# An antibody Fv against Immunity protein 51

The target is Immunity protein 51 of a polymorphic toxin system from Thermomonosporaceae: MGFYFSYADGAGPGFDVPGHVMADVREVLRIAVAHAGADCPVQVHKFESNDGWHVGPEECRAIADLLDGAEAEKAVSTYGTFVDGIPDGLVGEVRALGEFSAQAVERGGFHVS

The starting Fv is: VH: EVQLVQSGAEVKKPGESLKISCKGSGYSFEGYRIGWVRQMPGKGLEWMGLIFIDDSRTEYSPSFQGQVTISADKSITTAYLQWSSLKASDTAMYYCARLAPIGDEYSESWGQGTLVTVSS VL: DIVMTQTPLSSPVTLGQPASISCRSSQSLADKYGYNDLSWLQQRPGQPPRLLIYEADKRMSGVPDRFSGSGAGTDFTLKISRVEAEDVGVYYCMQERRRTLTFGGGTKVEIK

In silico complex, binder last:
Amino acid sequence: MGFYFSYADGAGPGFDVPGHVMADVREVLRIAVAHAGADCPVQVHKFESNDGWHVGPEECRAIADLLDGAEAEKAVSTYGTFVDGIPDGLVGEVRALGEFSAQAVERGGFHVS
Amino acid sequence: EVQLVQSGAEVKKPGESLKISCKGSGYSFEGYRIGWVRQMPGKGLEWMGLIFIDDSRTEYSPSFQGQVTISADKSITTAYLQWSSLKASDTAMYYCARLAPIGDEYSESWGQGTLVTVSS
Amino acid sequence: DIVMTQTPLSSPVTLGQPASISCRSSQSLADKYGYNDLSWLQQRPGQPPRLLIYEADKRMSGVPDRFSGSGAGTDFTLKISRVEAEDVGVYYCMQERRRTLTFGGGTKVEIK
């Protein structure tokens, strides 16, 4: 079962991340949030299940700062120092999450479904 | 850890309304989703749709869109399945279920089922 | 809509012998990375369904290793290497696309 990210305002399109890659995406985000420090508003537990979690605009702004553009490659590279190999496509999925989060700031955030 | 408890069996006549419930417990998170499954007597399983309890967003199977209403009351963590006018063909067992990945695992819970019998 | 077709409808099996259940989908269940969104459920008599296998070949925690799933694309198989009395029931394949979810028609496993 996969994860579907959709803008809170109901506009489309959303995007999918398959469950097997989402595990790695979540850990990339967790590490990036940990490095950002205690003031980072991102609640990583919202990415642990597809139960309809709402990721608000403030969290989206922070995720975009952590993962948008070249930050996605840096975040995945850091994660790669903790694991034996990175799944194909991981950088692409992490970058997509950063880009989607940047767009979601003005759309009320997004849901993780 | 998540438990789903459904309301009791119902015997109804065609044309009557009905609302059955599925109460969840064991949550430690803000998000929550419940799906509904129909099983007609002697038949297989059919997906009806789901609801996200927190904000009552629904997603219906095309076969059930407009045929039933799925709703929720988040204050008591309960999902509902409702008919405005029952038909004999609504006679079935109805299950609620939560099927969701959590972390690196897959969470699964099913309600015990609610038997609905509609006969004239 | 994705149609799921199971064979056989009924599989009477001698205790200790293998059982094999086939599921075909009308469309590929592979995601963009080649992983398959196909699950297997068991429903024992008088009980709710129980998930056995997800992602075509991954066993749920607590499911005995005599249950194995395989296949890709449109063709999938559930195998029980040695059927036990407790394995009696109906088995369903299920596809898990994010906006749709459909079941196969079911295969009854029974002891002969």

The site takes in the target's N-terminus (M1 to Y4), a strand and helix from D16 to R26, the E48 to W53 segment, a patch from P87 to E93, and strand residues H111 and S113.

Binder residues carry H: for the heavy chain or L: for the light chain, while target residues have no prefix. Numbering is sequential along each chain. All structures and outcomes here come from calculation, and none reflects a measured affinity.

## Around D51 and the N-terminus

Step 1. What do H:F52M and L:E96T do to the starting design?

Prediction: The pair is predicted to impair binding severely and is dropped. Beforehand, H:F52 in CDR-H2 rests against D51, G52 and S113, and L:E96 in CDR-L3 against M1. The variant cannot be placed reliably on the target, so contacts cannot show which change is responsible.

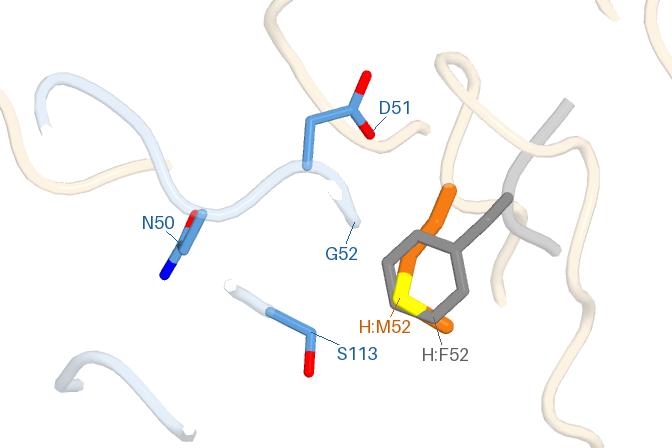
H:F52M near target N50, D51, G52 and S113, with the old side chain gray, the new one orange and target residues blue. Only one of the repeated predictions is pictured each time, with dashes for its possible hydrogen bonds; the text follows the consensus of the predictions, so the two can differ.

Step 2. How does the starting design respond to H:R33K with L:Y35H?

Prediction: The predicted effect is neutral, and neither change is kept. In CDR-H1, lysine still hydrogen-bonds to N50 but loses arginine's bond to that residue's backbone, while its own backbone bonds to D51. In CDR-L1, histidine lies against target H20 as tyrosine does.

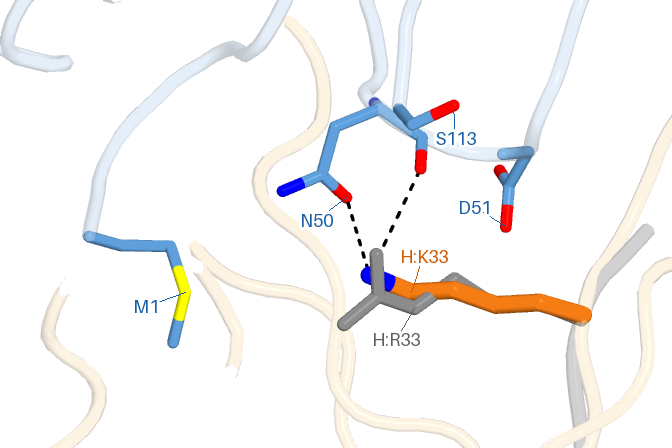
H:R33K beside target N50 and D51.

Step 3. What follows from combining H:G31P and L:R98Q?

Prediction: The calculation favors the pair, which gives the best design so far. Proline in CDR-H1 packs against D51 and W53, which glycine only grazes, and H:R57 gains a hydrogen bond to S113. In CDR-L3, glutamine gives up arginine's salt bridge to D16. The added packing is a tempting explanation, but this step cannot separate the changes.

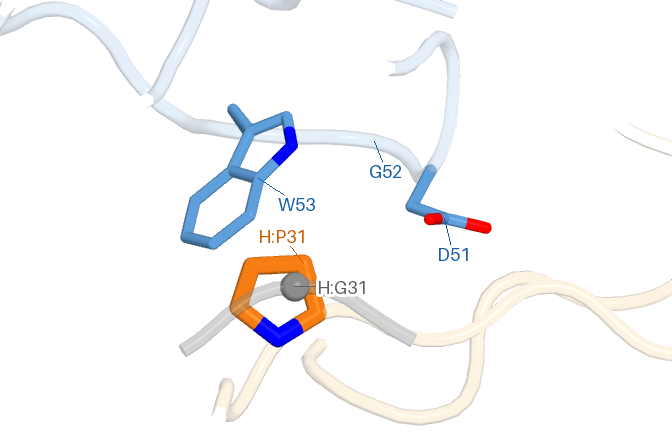
H:G31P beside target D51, G52 and W53.

Step 4. Does shortening an acidic side chain with L:E96D matter?

Prediction: It is predicted to be harmless but brings no gain, so L:E96 stays. Aspartate keeps the contact with M1 and adds a hydrogen bond to its backbone. An extra modelled bond need not make a better design.

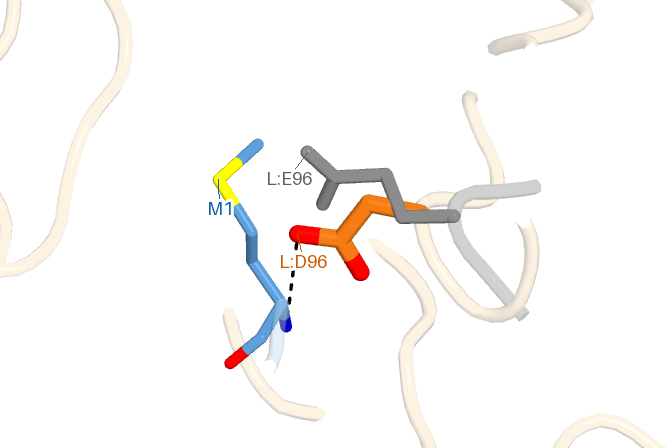
L:E96D next to target M1.

Step 5. What does the larger ring of H:F29W do?

Prediction: The calculation has no clear preference, and H:F29 remains. Either ring in this CDR-H1 position leans on W53, and tryptophan finds no additional partner.

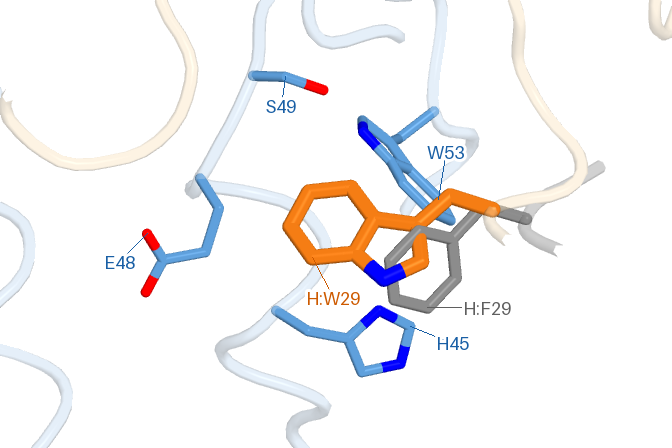
H:F29W with target H45, E48, S49 and W53.

## CDR-L1 and CDR-H3

Step 6. How do L:K32R and L:Y35H fare together?

Prediction: They are predicted to improve binding, and both are carried forward. Lysine at L:32 forms a salt bridge with E93. Arginine keeps it, adds one to D16, hydrogen-bonds to the D16 backbone and lies against P18. Its broad guanidinium group plausibly suits a position between acidic residues. L:H35 simply preserves the contact with target H20.

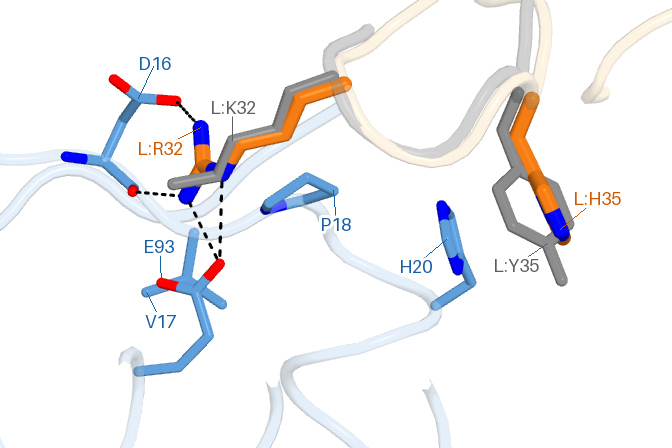
L:K32R and L:Y35H among target D16, P18, H20 and E93.

Step 7. What happens when H:P101I replaces a proline in CDR-H3?

Prediction: The predicted effect is positive, making this the best design so far. Proline touches M1, F3 and N50. Isoleucine packs against M1, G2 and F3, and its backbone hydrogen-bonds with N50. Proline has no backbone NH to donate, so supplying one may explain the gain. Elsewhere, H:D55 gains a bond to target H111, and H:Y106 meets M1.

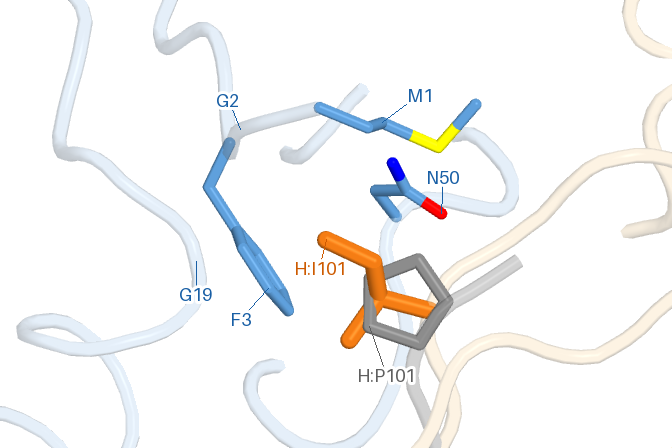
H:P101I with target M1, G2, F3 and N50.

Step 8. What if H:I101V trims that side chain?

Prediction: Predicted binding is essentially unchanged, and isoleucine stays. Valine loses the G2 contact but keeps M1, F3 and the backbone bonds with N50. This supports the idea that the backbone matters more here than isoleucine's extra carbon.

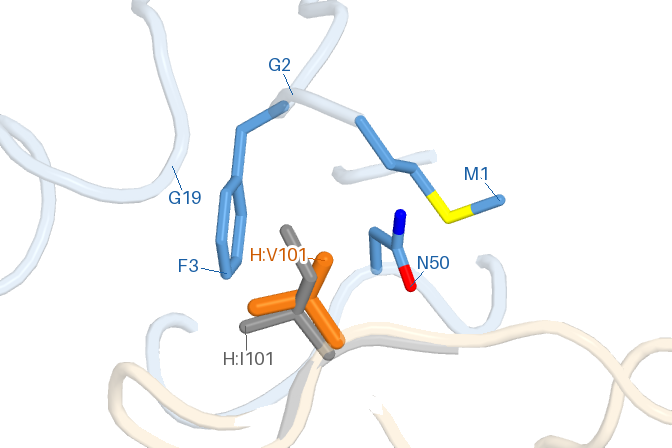
H:I101V with target M1, G2, F3 and N50.

Step 9. What is the effect of L:Y33I together with L:R99I?

Prediction: The pair is predicted to be harmful and is discarded. L:Y33 spans P18, H20, V21, P87, G89 and E93, hydrogen-bonding to E93 and the G89 backbone. Isoleucine, shorter and without a hydroxyl, reaches only P18 and V21. In CDR-L3, L:R99I gives up the contact with Y4. L:D31 also loses its bond to H20, and a new salt bridge from L:R97 to D16 does not make up the difference. Losing tyrosine looks costly, but neither change is tested alone.

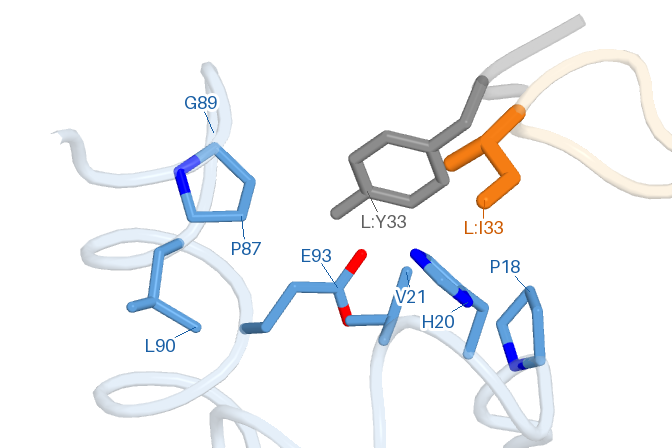
L:Y33I among target P18, H20, V21, P87, G89 and E93.

Step 10. How does L:D37S in CDR-L1 affect the design?

Prediction: The change is predicted to be harmless, though it is not adopted. Aspartate hydrogen-bonds to the M1 backbone, whereas serine hardly reaches M1. That bond appears dispensable.

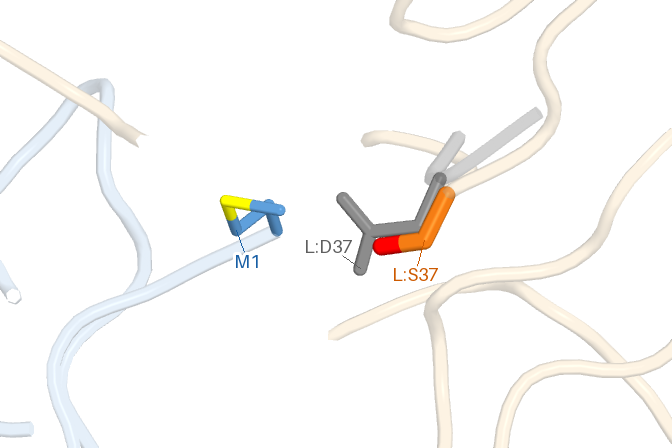
L:D37S next to target M1.

## Facing N50 to W53 and H20

Step 11. What comes of the neighboring changes H:Y32F and H:R33K?

Prediction: The predicted effect is neutral, and both are left behind. The backbone bond between H:32 and D51 fades to a light touch, and H:D104 loses its salt bridge to R26. Lysine reproduces arginine's contacts with N50 and D51, consistent with its being tolerated in step 2. The contacts do not explain why the losses cost so little.

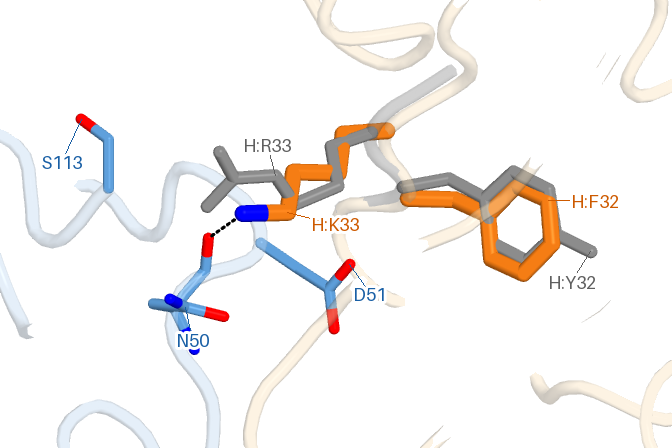
H:Y32F and H:R33K near target N50, D51 and S113.

Step 12. How does the calculation treat H:F52Q with L:R97K?

Prediction: It disfavors them, so the best design so far stands. Glutamine touches G52 and hydrogen-bonds to its backbone, but lacks phenylalanine's packing against D51 and S113. Nearby, H:R33 loses some contact with N50 and D51, and H:D55 loses its bond to H111. Neither residue at L:97 holds a lasting contact with the target, which makes loss of the ring the likelier cause.

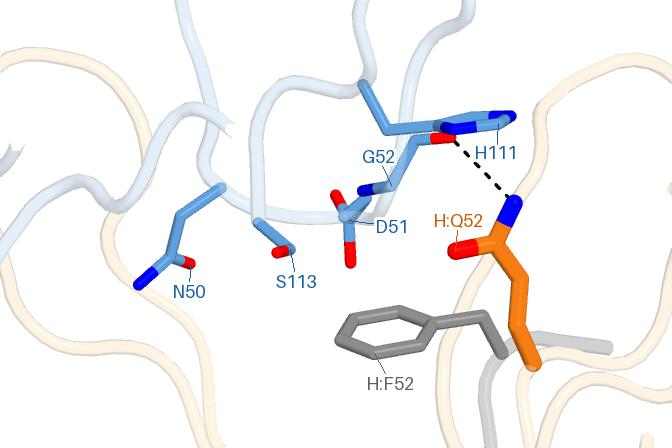
H:F52Q with target D51, G52, H111 and S113.

Step 13. What results from H:S56G plus the reversal L:H35Y?

Prediction: Binding is predicted to stay about level, and neither change is kept. H:56 in CDR-H2 has no stable target partner either way, and both rings at L:35 meet H20. Together with step 2, this points to L:K32R as the likely source of the gain in step 6.

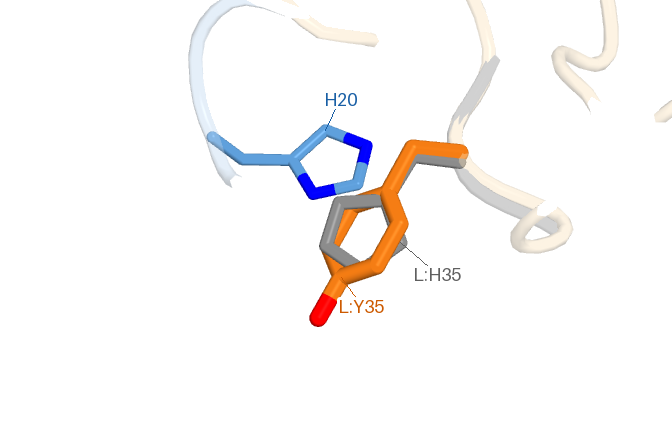
L:H35Y beside target H20.

Step 14. Do H:F29P and H:A100V shift the outcome?

Prediction: The pair is predicted to be harmless, without a gain that would carry it forward. Proline gives up phenylalanine's contact with W53, while valine in CDR-H3, like alanine, only brushes M1, N50 and D51. An aromatic ring at H:29 seems optional.

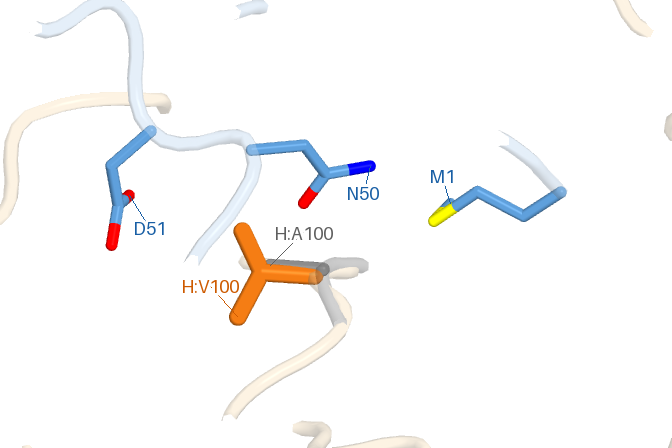
H:A100V near target M1, N50 and D51.

Step 15. What happens when H:P31G restores the original glycine?

Prediction: The calculation is indifferent, and proline stays. Packing against D51 and W53 dwindles to a glancing contact at no clear cost. This weakens the case for proline in step 3 and suggests that L:R98Q may contribute, although the surrounding design now differs and the contacts offer no clear reason for such a benefit.

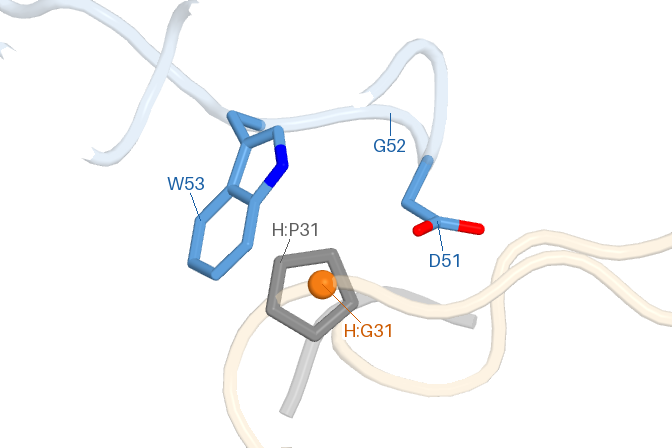
H:P31G beside target D51, G52 and W53.

## The whole interface

The best design overall comes from step 7 and carries H:G31P, H:P101I, L:K32R, L:Y35H and L:R98Q. It is predicted to bind far better than the starting design, and its interface is modelled with confidence.

Its sequence is: VH: EVQLVQSGAEVKKPGESLKISCKGSGYSFEPYRIGWVRQMPGKGLEWMGLIFIDDSRTEYSPSFQGQVTISADKSITTAYLQWSSLKASDTAMYYCARLAIIGDEYSESWGQGTLVTVSS VL: DIVMTQTPLSSPVTLGQPASISCRSSQSLADRYGHNDLSWLQQRPGQPPRLLIYEADKRMSGVPDRFSGSGAGTDFTLKISRVEAEDVGVYYCMQERQRTLTFGGGTKVEIK

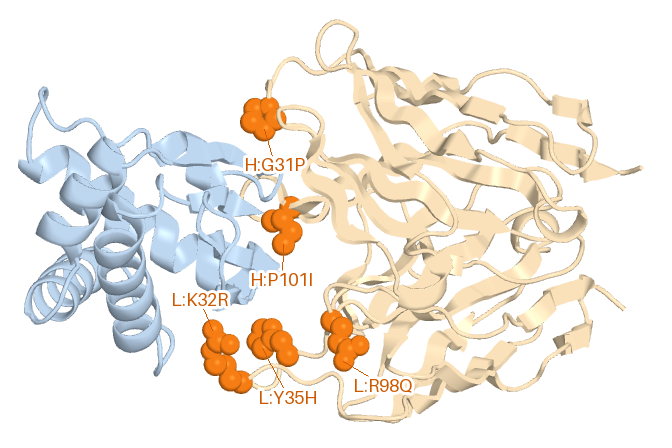
The final complex, with the target pale blue, the binder pale orange and side chains that differ from the start shown as orange spheres.

On the light chain, the predictions favor arginine at L:32 to bridge the target's acidic D16 and E93, and tyrosine at L:33 to cover the surface around P18 and V21 while bonding to G89 and E93. On the heavy chain, they favor isoleucine or valine at H:101, offering a hydrophobic side chain to M1 and F3 and a backbone able to bond with N50. Phenylalanine at H:52 appears to suit the surface at D51, G52 and S113, and either arginine or lysine at H:33 can engage N50 and D51.

The calculation tolerates the alternatives tried at H:29, H:31, H:32, H:56, H:100, L:35 and L:37, as well as aspartate at L:96. It argues against designs that lose the aromatic ring at H:52 or L:33, with the caution that each such loss comes paired with another change, so L:E96T, L:R99I and, less plausibly, L:R97K may share the blame.